# Side-chain changes in an antibody Fv modelled against Sphingobium RadC

The target was the DNA repair protein RadC from Sphingobium, or possibly one domain of it: MEGVFNLFTGLRHERIHFLFFDERGEARGNLYFDGCINAAQFDLALVLRSALLRDASSIVVAHNHPGGRPEPSSADVASTLRIIEACKMVGISCSDHLIVAAHNIFSFREQGLM

The starting binder was an antibody Fv of 222 residues: VH: QVQLQQSGPGLVKPSGTLSLTCAVSGASISNVPALSWVRQSPGRGLEWIGGIFPDGRIYYSPSLKSRVTMSVDQPKNQFSLHLTSVTAADTAVYYCARHGALDEYWGQGTLVTVSS VL: DIQLTQSPSSLSVSVGDRVTITCRASQAINGALAWYQQKPGKAPKLLLYAISNLHSGVPSRFSGSGSGTDFTLTISSLQPEDFATYYCQHRFRIWFFGGGTKVEIK

Co-folded model of the target and the binder:
Amino acid sequence: MEGVFNLFTGLRHERIHFLFFDERGEARGNLYFDGCINAAQFDLALVLRSALLRDASSIVVAHNHPGGRPEPSSADVASTLRIIEACKMVGISCSDHLIVAAHNIFSFREQGLM
Amino acid sequence: QVQLQQSGPGLVKPSGTLSLTCAVSGASISNVPALSWVRQSPGRGLEWIGGIFPDGRIYYSPSLKSRVTMSVDQPKNQFSLHLTSVTAADTAVYYCARHGALDEYWGQGTLVTVSS
Amino acid sequence: DIQLTQSPSSLSVSVGDRVTITCRASQAINGALAWYQQKPGKAPKLLLYAISNLHSGVPSRFSGSGSGTDFTLTISSLQPEDFATYYCQHRFRIWFFGGGTKVEIK
């Protein structure tokens, strides 16, 4: 999605966004954290609480690889799986994880990874 | 222990319909990252037939799209392949697969021979 | 549609050899490449996904690299159980396999 690239324009550091959607696919806001996607860099409890307060039914994760390539690292995969499991526990789906590198994008969903 | 068990006829007459079912035990097939069918003609390479993805997305190989249908039976935890108007060129071992980031499971394979 | 061309189509090698298999895509792909191993009479086994990520249980002697249109599977020191046919696969919407590379004992 072209709008996803705009979340990361000009950044020289990693940022992770959590995009919230209702069951009709309408946007319900977002949160972001600066830094790597590994578990130490963002507050997953805050993300889930915010999703529930916004009546979100699904979350899309998006992060960037500044100066890098769009394919995930092993840490990216591990964090994604942790996020998916946490979402399941509260009845929210994690529908995709998008990785942006310059004008290239990798989708976990499109690769049969989630 | 996730297992994929394939079933269906191993012999199909020309112009008939090839029908195979993949029964999954040990895990749900709801909202899995991908479910696919793959075939391999004797002594040949792998050919992806099609896949079922979350949110109702189904893609088929362009070479088979006009003759292939895949479906899910969620109550039975099964997914199926139907290939119509078969010829001898459709003789192959057929595999089902359940894909994911940490795990991937394949059926045992079913040789389907198209012959009079 | 993506076409994947593997080279070589076959290799004759010895245990302990470094093995390199190439997969070339007809157009650039954004990391959507997997590698499979298949032994005769068996279902394919996933080795690598998203270019360089090892699937669970795959030995570290297997590695993947590449970008754009050119990708490589490397086996750093071939073991007896590695004699098999290897396939690359593109995984975006419609999935495609490469033609395969048979790795045989010399």

Residues were numbered sequentially along each chain, not by an antibody scheme. All structures and outcomes were computed rather than measured, with binding judged from each mutant's predicted interface.

The site comprised the target's R69–S73 loop, helical S74, V77 and L81, the N104–F106 strand and the terminal stretch R109–M114. The light chain lay across the loop and strand and reached target E110–L113. The heavy chain covered target L81 and G112–M114, and formed salt bridges with target R109 and E110. Each mutant was made from, and compared with, the best design so far, termed the template.

1. Heavy-chain P33Y placed the mutant far below the template in predicted binding. The proline, in CDR-H1, had rested against target G112, L113 and M114, whereas the mutant could not be positioned reliably. A bulky aromatic ring probably fitted poorly where a compact, rigid residue had met the target's tail.

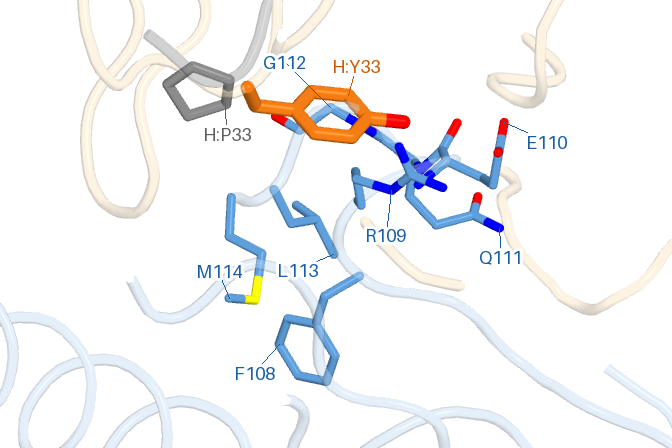
Heavy-chain P33Y is overlaid on the earlier pose near target F108–M114, with the old side chain gray, the new one orange and target residues blue. Dashes in these pictures mark polar contacts in a single prediction; the text counts only contacts that most of the models share.

2. Following heavy-chain P54S and G100I, the target was expected to be bound less well than by the template. The serine in CDR-H2 only grazed target R109 and M114, and the isoleucine in CDR-H3 engaged target G112 no more than glycine had. Light-chain R91 and W95 actually gained contact with target Q111, so the contacts did not explain the loss.

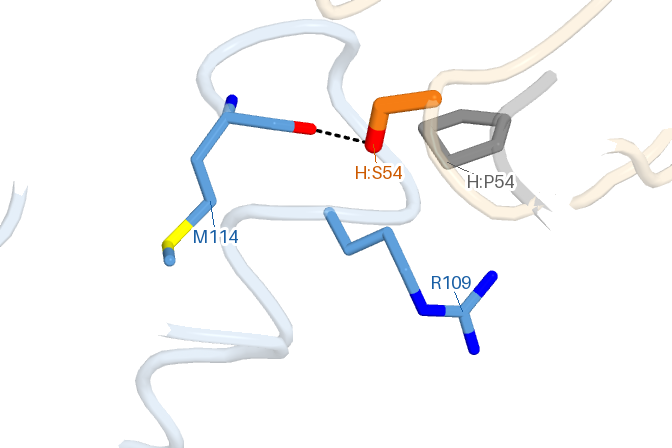
Heavy-chain P54S is shown with target R109 and M114.

3. The mutant carrying heavy-chain V32T and light-chain W95F was predicted to bind better and became the template. In CDR-L3, the tryptophan had lain against target G112, while the smaller phenylalanine met target Q111. Heavy-chain F53 settled against target E110, light-chain A32 reached target Q111, and heavy-chain G100 formed a backbone hydrogen bond with target G112, from which heavy-chain P33 withdrew. Neither residue at heavy-chain position 32 touched the target steadily. The smaller ring may have allowed closer seating, but neither change was tested alone.

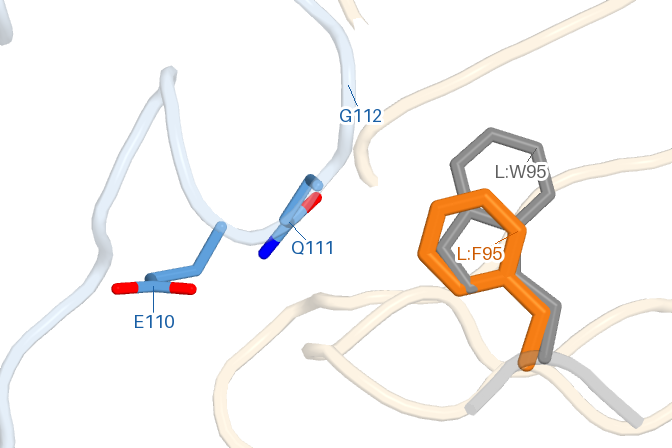
Light-chain W95F is shown with target E110, Q111 and G112.

4. For modelled binding, heavy-chain P54N with G100S was roughly neutral, and the template was retained. Asparagine, like proline, merely brushed target M114. With serine, the backbone hydrogen bond to target G112 disappeared, while heavy-chain P33 regained contact with that residue, perhaps in compensation.

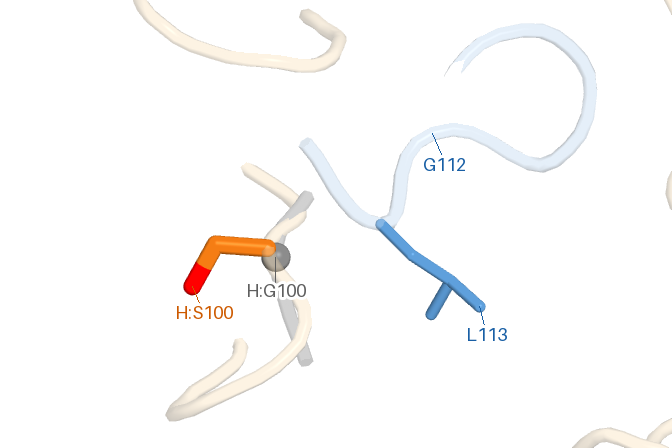
Heavy-chain G100S is shown beside target G112 and L113.

5. Binding was next computed for light-chain F95L, and the result was a large loss. Unlike phenylalanine on target Q111, leucine found no lasting partner. Light-chain A32 also left target Q111, and heavy-chain D55 lost its salt bridge to target R109. Since both tryptophan and phenylalanine had held contact here, a flat aromatic face seemed to matter more than hydrophobicity alone.

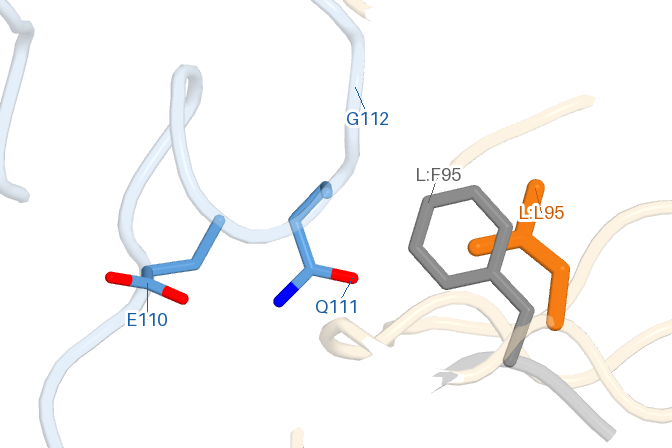
Light-chain F95L is shown alongside target E110–G112.

6. Heavy-chain P33G with light-chain G31S ranked below the template in predicted binding. The serine gained contact with target E71, but the glycine only skimmed target L113 and M114, which proline had covered. The backbone hydrogen bond to target G112 passed from heavy-chain G100 to A34, while heavy-chain A101 lost target L113 and light-chain Y49 lost target V77. Reduced nonpolar contact plausibly outweighed the gains, although the changes were not separated.

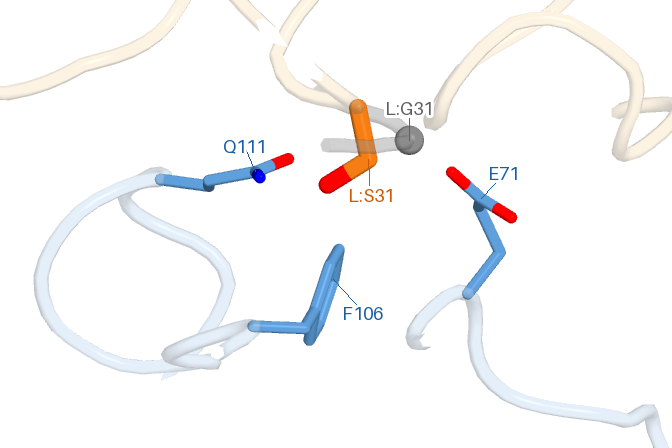
Light-chain G31S is shown with target E71, F106 and Q111.

7. After light-chain N30F, the target was predicted to be bound far more weakly. This CDR-L1 asparagine had touched target P70 and N104 and hydrogen-bonded to the backbone of target I105. No dependable arrangement emerged for the mutant. A phenylalanine side chain cannot make that bond and may also have crowded the strand.

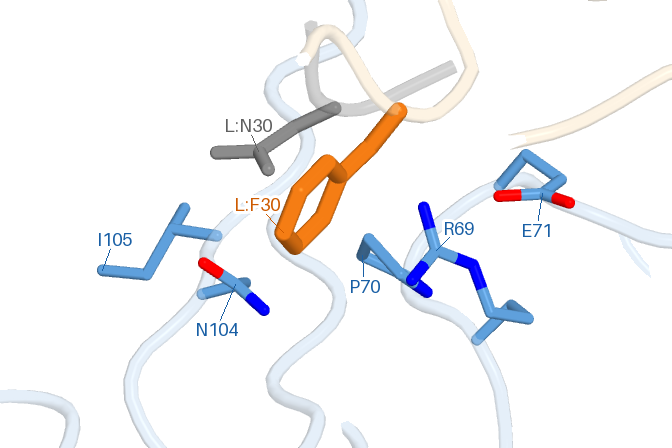
Light-chain N30F is overlaid on the earlier pose near target R69–E71, N104 and I105.

8. The mutant combining heavy-chain R57K and light-chain A50G was dropped, its computed binding being far worse. The arginine had formed a salt bridge with target E110, and the alanine had nestled against target P72 and F106. Lysine kept the charge with less reach, while glycine removed a methyl group from a nonpolar contact. Either could have mattered, and the mutant's placement was too uncertain to distinguish them.

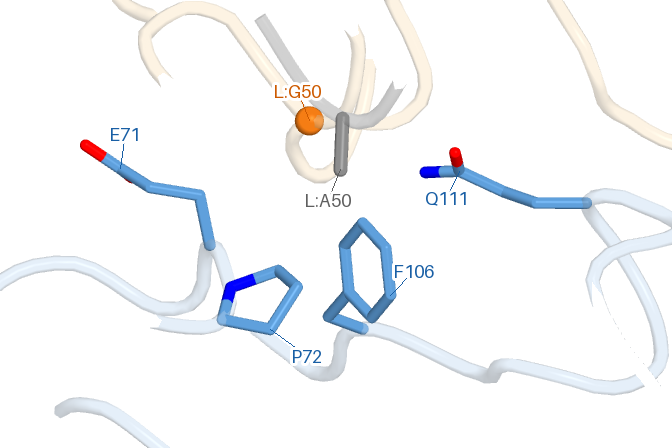
Light-chain A50G is shown with target E71, P72, F106 and Q111.

9. For predicted binding, heavy-chain A34L was beneficial, and it was carried into the template. Alanine had scarcely reached target G112, whereas leucine lay against it. Glycine leaves its backbone exposed, and the longer side chain presumably filled space over that surface. The gain came despite loss of the backbone hydrogen bond between heavy-chain G100 and target G112.

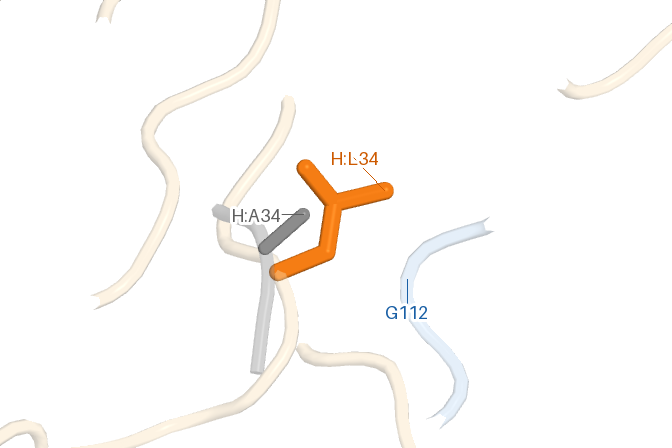
Heavy-chain A34L is shown beside target G112.

10. Modelling of heavy-chain R57D with G100D returned a large loss of binding, with no trustworthy pose. One aspartate replaced the salt-bridge partner of target E110, and the other replaced a glycine at the edge of target G112 and L113. Charge repulsion and the cost of burying a carboxylate were both possible causes.

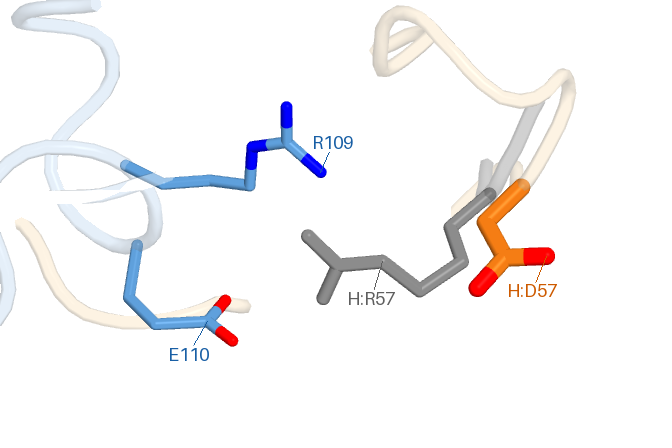
Heavy-chain R57D is overlaid on the earlier pose beside target R109 and E110.

11. Light-chain Y49W fell far below the template in computed binding. This framework tyrosine had contacted target L113, but tryptophan met target S74 and V77 instead. Heavy-chain P33 and L34 lost their hold on target G112–M114, and heavy-chain F53 and P54 took up contacts there. The larger ring apparently disturbed how the target's tail sat between the chains.

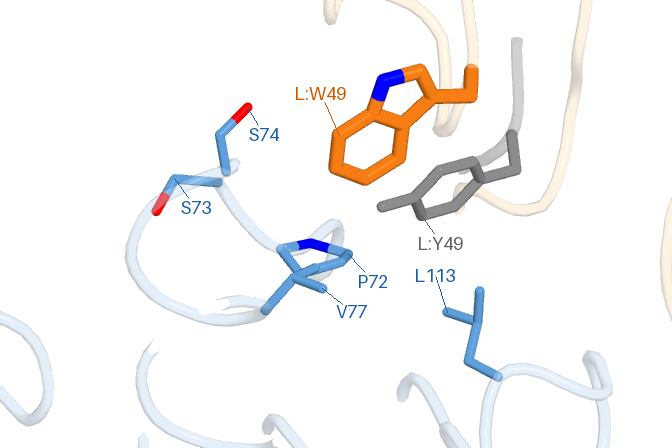
Light-chain Y49W is shown with target P72–S74, V77 and L113.

12. Following heavy-chain R57D alone, the target was expected to be bound much less well. Aspartate kept no stable contact, and the binder moved, losing the salt bridge from heavy-chain D55 to target R109 and the hydrogen bond from light-chain N30 to target I105. Although the arginine had lain near the like-charged target R109, its pairing with target E110 appeared to count for more, and aspartate would be expected to repel that glutamate.

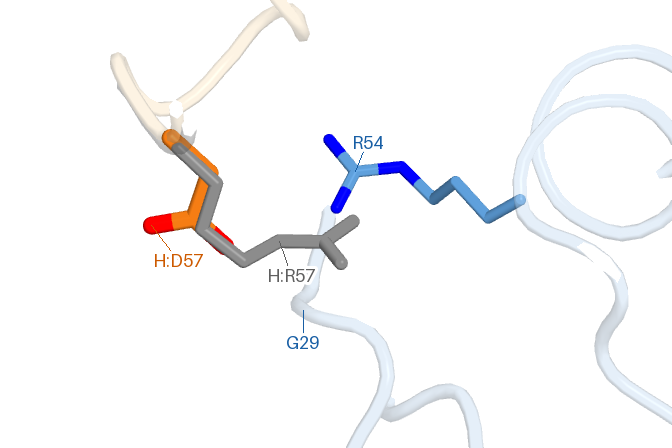
Heavy-chain R57D is shown near target G29 and R54, with the earlier binder laid onto the new pose.

13. The mutant with heavy-chain F53Y and light-chain G31N was set aside, as its predicted binding was far poorer. Tyrosine met target R109 and hydrogen-bonded to the backbone of target E110, the residue phenylalanine had leaned on. Where glycine had made only glancing contact, asparagine bonded to target E71, Q111 and the I105 backbone. However, the binder shifted, separating light-chain N30, A50 and G66 from target N104, P72 and R69, respectively. The new bonds seemed to come at the expense of the wider fit.

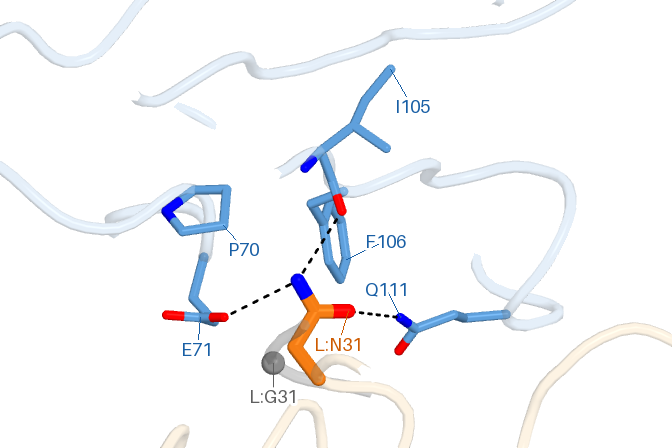
Light-chain G31N is shown with target P70, E71, I105, F106 and Q111.

14. For modelled binding, light-chain Y49L with N53Q was strongly detrimental. The template had used the tyrosine against target L113 and the asparagine to hydrogen-bond to the backbone of target P72. Leucine may have been too short and glutamine too long, but without a reliable structure neither explanation could be confirmed.

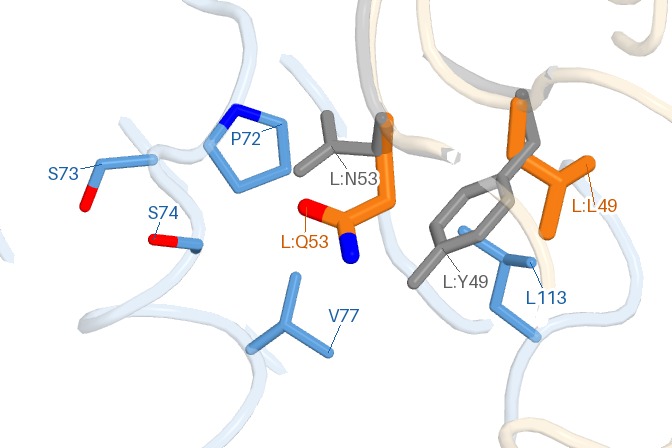
Light-chain Y49L and N53Q are overlaid on the earlier pose near target P72–S74, V77 and L113.

15. Binding was computed for heavy-chain R57D with light-chain I51A, and the result was a severe loss with no well-defined pose. The changes removed the arginine paired with target E110 and shortened the side chain lying on target E71. Because the charge reversal had been very damaging alone, little could be inferred about the alanine.

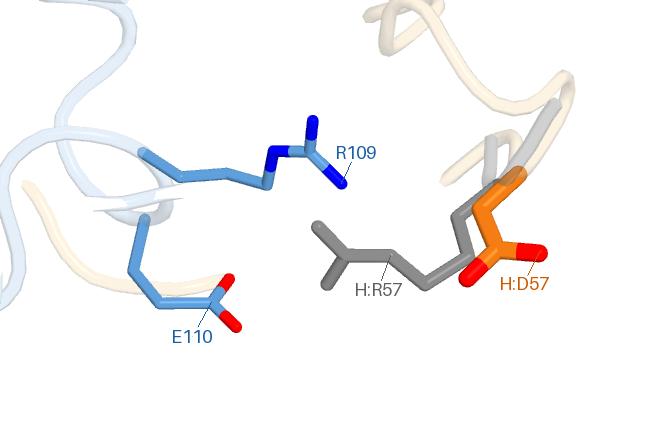
Heavy-chain R57D is superimposed on the earlier pose with target R109 and E110.

16. Heavy-chain L102F with light-chain G31N ranked far below the template in predicted binding. The CDR-H3 leucine had made a hydrophobic contact with target L81, and the glycine had sat close to target E71, F106 and Q111. The mutant's orientation remained unresolved. Added bulk at either position could have been responsible, although the same asparagine had also accompanied the loss in mutant 13.

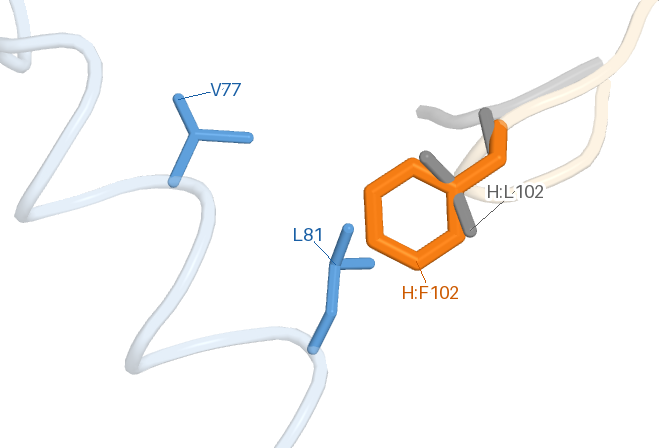
Heavy-chain L102F is overlaid on the earlier pose beside target V77 and L81.

The best design overall was mutant 9, which carried heavy-chain V32T and A34L and light-chain W95F: VH: QVQLQQSGPGLVKPSGTLSLTCAVSGASISNTPLLSWVRQSPGRGLEWIGGIFPDGRIYYSPSLKSRVTMSVDQPKNQFSLHLTSVTAADTAVYYCARHGALDEYWGQGTLVTVSS VL: DIQLTQSPSSLSVSVGDRVTITCRASQAINGALAWYQQKPGKAPKLLLYAISNLHSGVPSRFSGSGSGTDFTLTISSLQPEDFATYYCQHRFRIFFFGGGTKVEIK

It was predicted to bind better than the starting Fv, and its interface was modelled with moderate confidence.

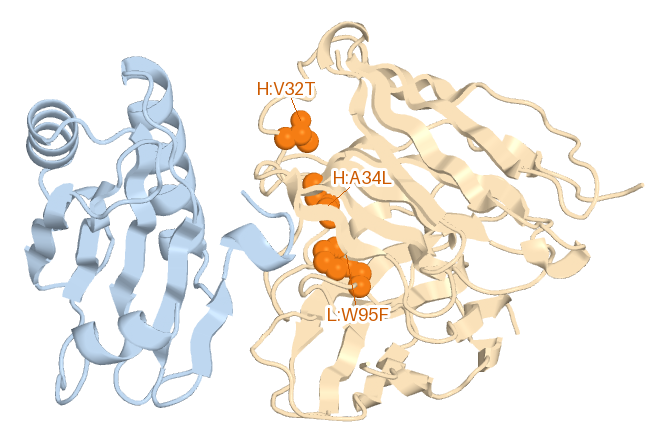
The final complex is shown with the target pale blue, the binder pale orange and the side chains that differ from the start as orange spheres.

Taken together, the predictions favored a binder that enclosed target Q111–M114 with closely fitted, largely nonpolar side chains: proline at heavy-chain 33, leucine at heavy-chain 34, tyrosine at light-chain 49 and an aromatic ring at light-chain 95, phenylalanine in the best design. They favored complementary charges next to this tail, with heavy-chain D55 facing target R109 and heavy-chain R57 facing target E110, which light-chain R93 also engaged in the final model. At the strand, they favored a small hydrogen-bonding residue, light-chain N30, for the backbone of target I105.

Light-chain G31, A50, I51 and N53 and heavy-chain G100 and L102 also seemed worth keeping, on the weaker evidence of paired changes. The predictions weighed most clearly against aromatic bulk at heavy-chain 33 or light-chain 30, tryptophan at light-chain 49, leucine at light-chain 95 and aspartate at heavy-chain 57. They also disfavored gaining local hydrogen bonds at the cost of displacing the light chain from the target's loop and strand.